# A minibinder for a Trichogramma sulfur carrier

The target is the molybdopterin synthase sulfur carrier subunit from Trichogramma.

Target sequence: MSSSSGSQQQVRVKVLFFAQARELAGVSESELLLPARLASNDLKGRLISEFHLSLIGGVFVVALNESFVEEDTHLELRESDEIAVIPPLSGGAFYDLLLVAFRMCYE

Starting binder: DEIKKSLSKEEMKKLMEELVEAFENNDEEKMEKVIDKIIDFIIEKFEEIAKPSSQARKVERLLSNARKGGYFELAILLFIVYLEELAKLQ

All structures and outcomes here came from computed predictions of the interface, and no affinity was measured.

## The binder's four helices

The first trial made K9->R/L62->F/E85->R in binder helices 1, 3 and 4. The starting design, the first reference, could not be placed reliably on the target, so the old residues had no known partners. The predicted grip loosened. The variant's placement was also uncertain, leaving no contacts to explain why.

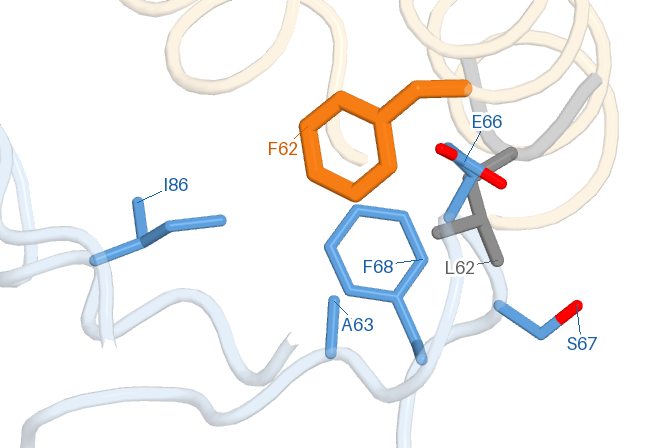
L62->F with target A63, E66, S67, F68 and I86, the old binder overlaid on the new pose; old side chains are gray, new ones orange and target residues blue. Throughout, dashed lines are the polar contacts of just the one model drawn; the text goes by what most predictions agree on, which may be fewer bonds.

Next came M12->N/A66->L/E85->D, in the same helices. This variant was predicted to bind less tightly than the reference. With no dependable pose, the loss could not be traced to any one mutation.

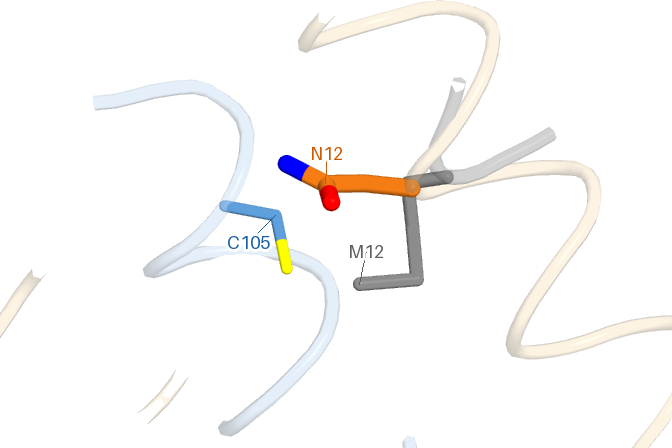
M12->N with target C105, the old binder overlaid on the new pose.

N65->K put a positive charge in place of a neutral amide in helix 3. Computed affinity seemed about the same, and the binding position stayed unresolved.

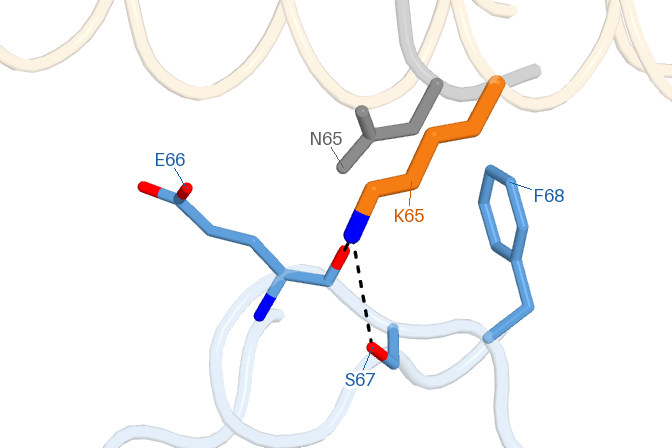
N65->K with target E66, S67 and F68.

I42->L/I80->K/E85->N paired a conservative swap in helix 2 with a new lysine and the removal of an acid in helix 4. Modeling suggested that the binder lost affinity. Each trial that replaced E85 had fared worse, though always with other mutations and without a trustworthy pose.

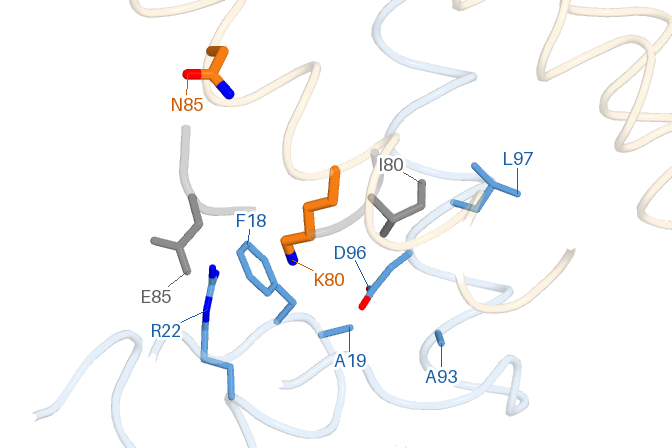
I80->K/E85->N with target F18, A19, R22, A93, D96 and L97.

K9->H replaced a flexible, charged side chain in helix 1 with a small aromatic ring. The predicted grip stayed about as it was, and no clear interface emerged.

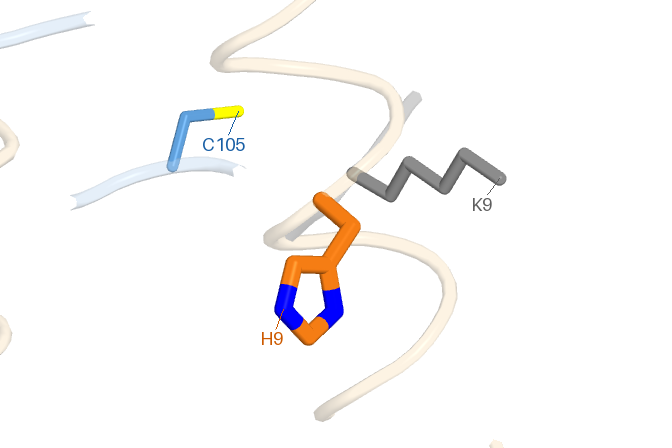
K9->H with target C105, the old binder overlaid on the new pose.

L62->V shortened a hydrophobic side chain in helix 3. The variant was expected to bind less tightly. Valine has less reach and favors helices less than leucine, but the uncertain pose could confirm neither explanation.

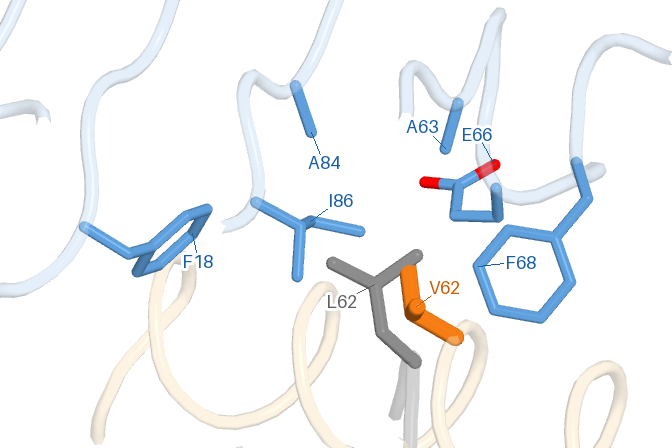
L62->V with target F18, A63, E66, F68, A84 and I86.

A66->L, now alone, enlarged a small side chain one turn farther along. Affinity appeared lower in the prediction. The position may have little spare room, although no reliable contacts showed this.

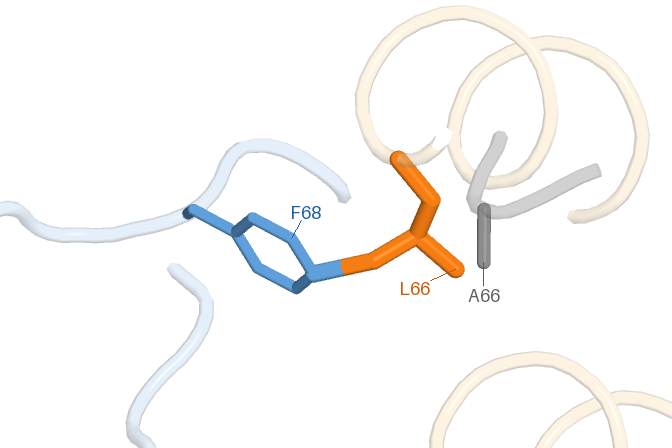
A66->L with target F68.

A66->V/L74->F/E84->K added bulk in helices 3 and 4 and reversed a charge in helix 4. Modeling pointed to a loss of affinity, again with placement in doubt. The result fitted a preference for alanine at binder position 66 without isolating it.

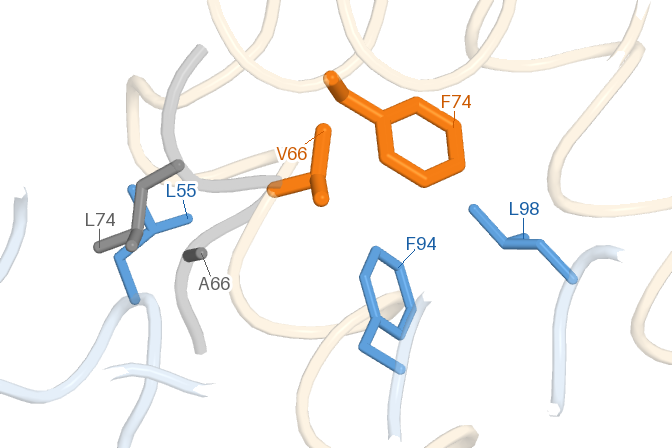
A66->V/L74->F with target L55, F94 and L98, the old binder overlaid on the new pose.

I38->W introduced a large aromatic side chain into helix 2. The predicted grip was little changed. The binder still lacked a settled position, and the starting design remained the reference.

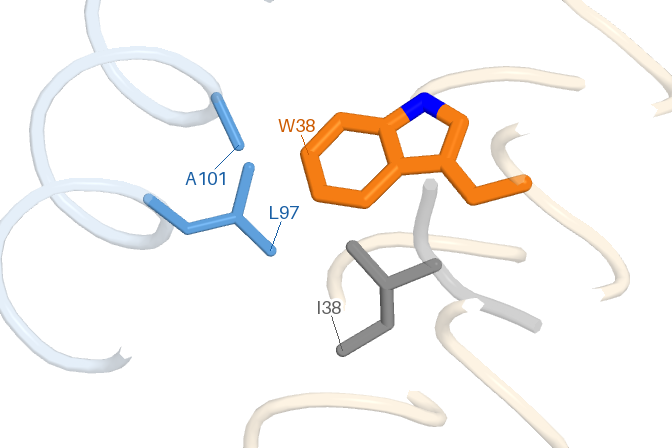
I38->W with target L97 and A101.

## Helix 3 and the target surface around F18

Q55->R lengthened a helix 3 side chain with no established partner and gave it a positive charge. The variant was predicted to bind far more tightly and became the reference.

The complex now had a credible pose. Binder R55 hydrogen-bonded to the backbone of target F17 and S28 and lay against target F18. Arginine's reach and its hydrogen-bond donors probably anchored the helix, outweighing repulsion from the target's nearby R22.

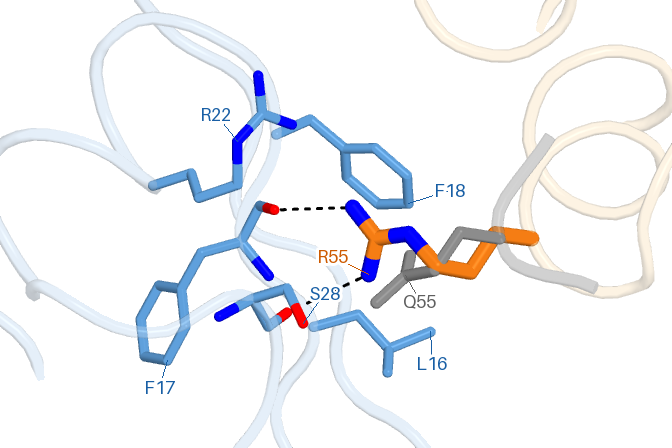
Q55->R with target L16, F17, F18, R22 and S28.

## The target's C-terminal helical region

K13->Q neutralized a helix 1 lysine that had rested against target C105. Computed affinity seemed about the same. Q13 found no lasting partner, and binder I42 lost touch with target A101, so those contacts apparently mattered little.

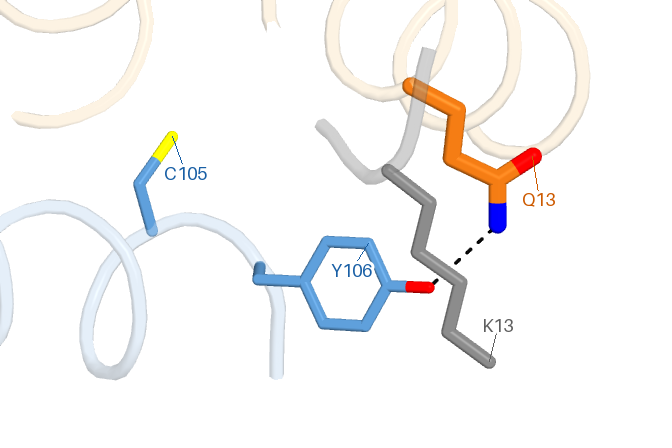
K13->Q with target C105 and Y106.

The next trial made I38->F/F79->W/E85->D. In helix 2, I38 had only grazed target L97 and A101. In helix 4, F79 had touched target L97, while E85 lay against target F18 and formed a salt bridge with R22. Modeling suggested that affinity fell.

Binder F38 brushed target L98, W79 reached L97 and A101, and D85 kept the salt bridge but left F18. Helix 1 gained contacts with target F102 and Y106, while binder I35 and L62 lost target F94 and A63, respectively. Aspartate may have been too short, though the larger rings could also have disturbed the fit.

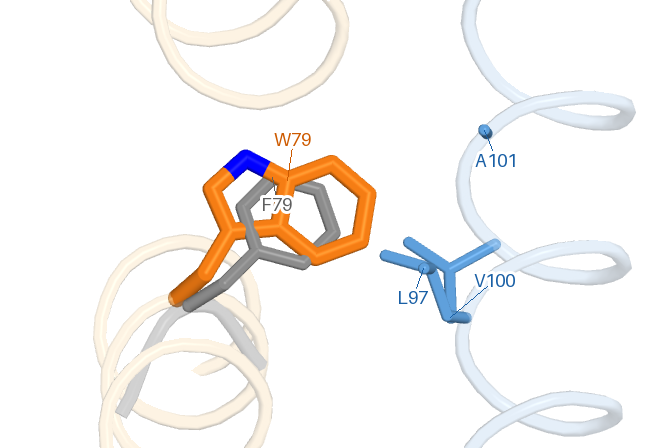
F79->W with target L97, V100 and A101.

I35->Q/I39->V/F79->Y altered a hydrophobic patch on helices 2 and 4, where I35 had met target F94 and the other two had met L97. The predicted grip loosened.

None of the replacements held a steady target contact. Binder L62 also lost target A63, although K9 gained Y106. Added polarity and reduced reach probably suited this oily surface poorly, but the mutations' effects could not be separated.

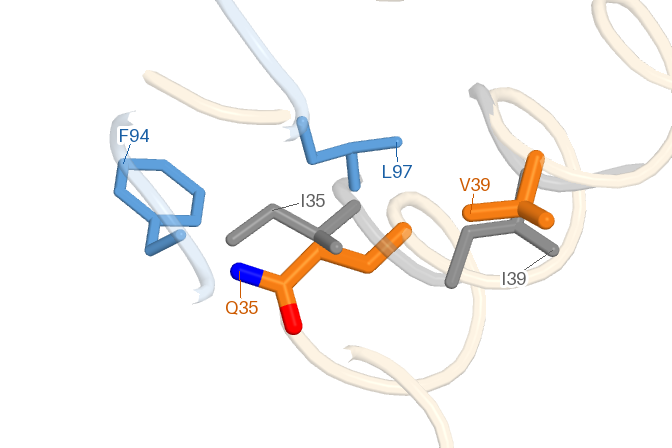
I35->Q/I39->V with target F94 and L97.

## Around target R22 and the strands

E85->L, made alone, replaced the helix 4 glutamate that touched target F18 and paired with R22. The variant was predicted to bind far less tightly.

L85 kept neither interaction. Binder K58, L62 and I76 also lost contacts, and new ones from binder L19 and F23 around target F94 did not compensate. Glutamate probably offered both the charge to meet R22 and the length to cover F18, a combination missing from the arginine, aspartate, asparagine and leucine tried here.

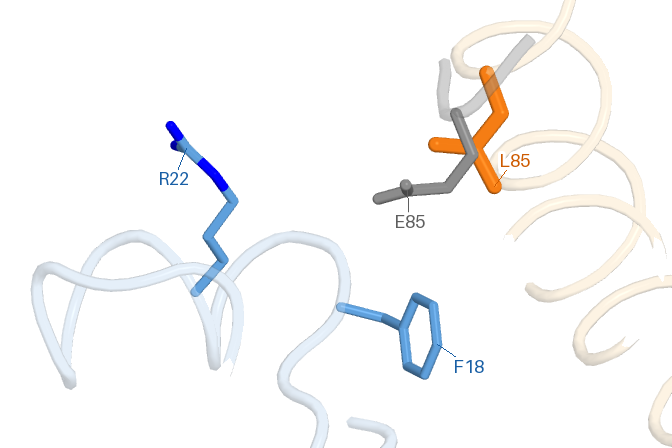
E85->L with target F18 and R22.

L62->M changed a helix 3 residue that had touched target A63, E66 and F68. Computed affinity appeared higher, and the variant became the reference.

Binder M62 gave up A63 in this model, kept E66 and F68, and reached A84 and I86 on a target strand. A long, flexible chain probably fitted this hydrophobic patch better than branched leucine. That agreed with the earlier, less certain setbacks involving short valine and rigid phenylalanine.

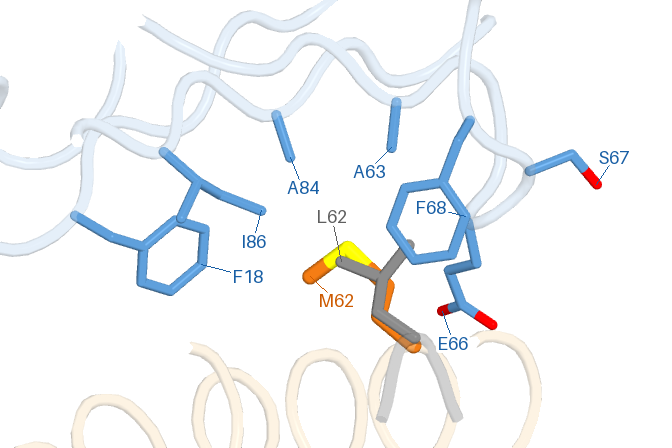
L62->M with target F18, A63, E66, S67, F68, A84 and I86.

## Both target surfaces together

M12->F/I35->M/R61->K spanned helices 1, 2 and 3. M12 had touched target A101, M104 and C105, I35 had met F94, and R61 had lain against E66 in a salt bridge. Modeling suggested a gain in affinity, and all three mutations were carried into the new reference.

The pose shifted. Binder F12 settled against target F102 and Y106, M35 stayed on F94, and K61 touched E66 without the salt bridge. The backbone of binder L7 and S8 gained hydrogen bonds to Y106. Binder K9 traded a hydrogen bond to target E107 for contact with F102, while K13 left C105 and F41 left M104. Aromatic packing by F12 plausibly helped, but no trial isolated it.

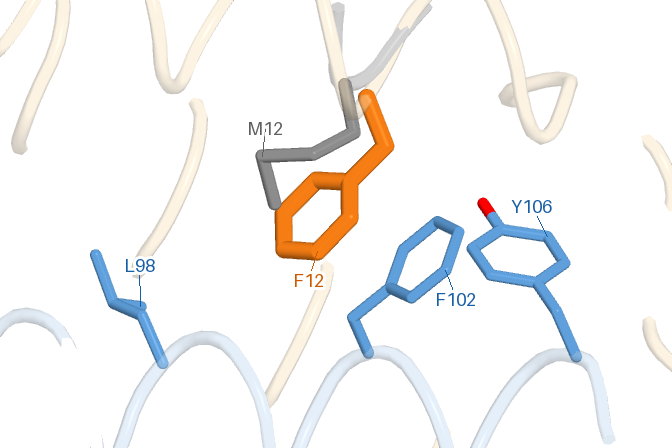
M12->F with target L98, F102 and Y106, the old binder overlaid on the new pose.

M35->W/R55->D/K58->R followed. M35 had contacted target F94. In helix 3, R55 had touched target F18 and bonded to the backbone of F17 and S28, while K58 had touched target L16 and paired with E82. The predicted grip loosened sharply.

Binder D55 kept F18 and gained a salt bridge with target R22, but lost the backbone hydrogen bonds. R58 kept its partners while approaching the positive target K14, and W35 stayed on F94. Binder F79 lost target F94 and L98, while M62 gained F18. Losing arginine's hydrogen bonds was the likeliest cause, given the earlier effect of Q55->R, although the other mutations may have contributed.

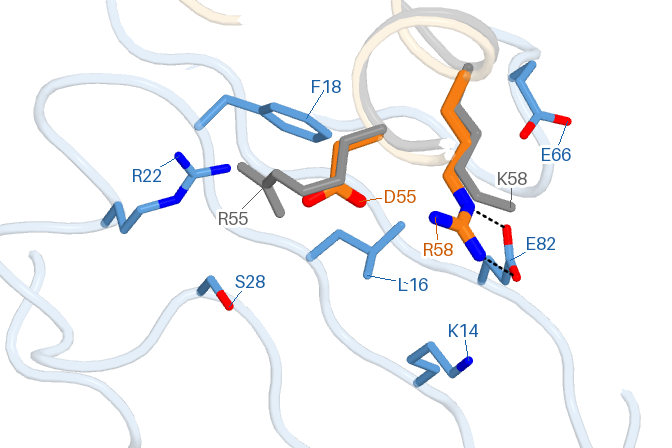
R55->D/K58->R with target K14, L16, F18, R22, S28, E66 and E82.

L78->F/L83->F/L86->A reshaped helix 4. L78 had met target F68 and I86, L83 had touched F94, L97 and L98, and L86 had skimmed M104. The variant was predicted to bind about as tightly as the reference, which was kept.

Binder F78 contacted target V61 and I86, F83 met L97, V100, A101 and M104, and A86 had no lasting partner. Binder I38, I76 and L77 gained contacts, while F46 and M62 lost some. The changes seemed to redistribute hydrophobic packing without improving it.

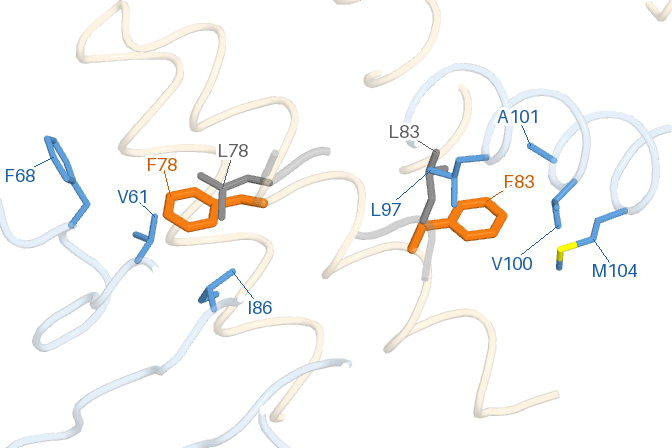
L78->F/L83->F with target V61, F68, I86, L97, V100, A101 and M104.

## The interface as a whole

The best design carried M12->F/I35->M/Q55->R/R61->K/L62->M. It had a confidently modeled interface and was predicted to bind far better than the starting design.

Final binder: DEIKKSLSKEEFKKLMEELVEAFENNDEEKMEKVMDKIIDFIIEKFEEIAKPSSRARKVEKMLSNARKGGYFELAILLFIVYLEELAKLQ

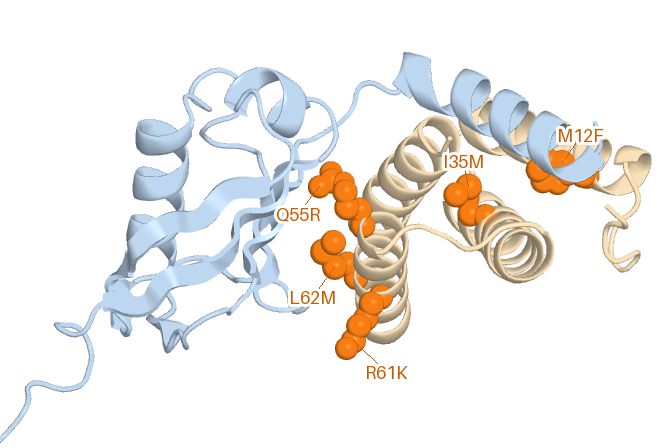
The final complex, with the target pale blue, the binder pale orange and side chains that differ from the start as orange spheres.

The predictions most clearly favored two polar anchors near target F18: arginine at binder position 55, reaching the backbone of F17 and S28, and glutamate at 85, pairing with R22. Along the target's strands and adjoining loop, they favored flexible methionine at binder position 62, against F68, A84 and I86. Binder K58 added a salt bridge to target E82, though its value was never tested alone.

On the target's C-terminal helical region, the favored design presented hydrophobic side chains: F12 against F102 and Y106, and M35, F79 and L83 around F94. Support for these choices came from combined mutations, so it was less direct.

The predictions argued against removing either anchor, even when aspartate at binder position 55 offered a new salt bridge. More tentatively, they disfavored shortening position 62, enlarging position 66, and placing polar groups against the target's F94 and L97.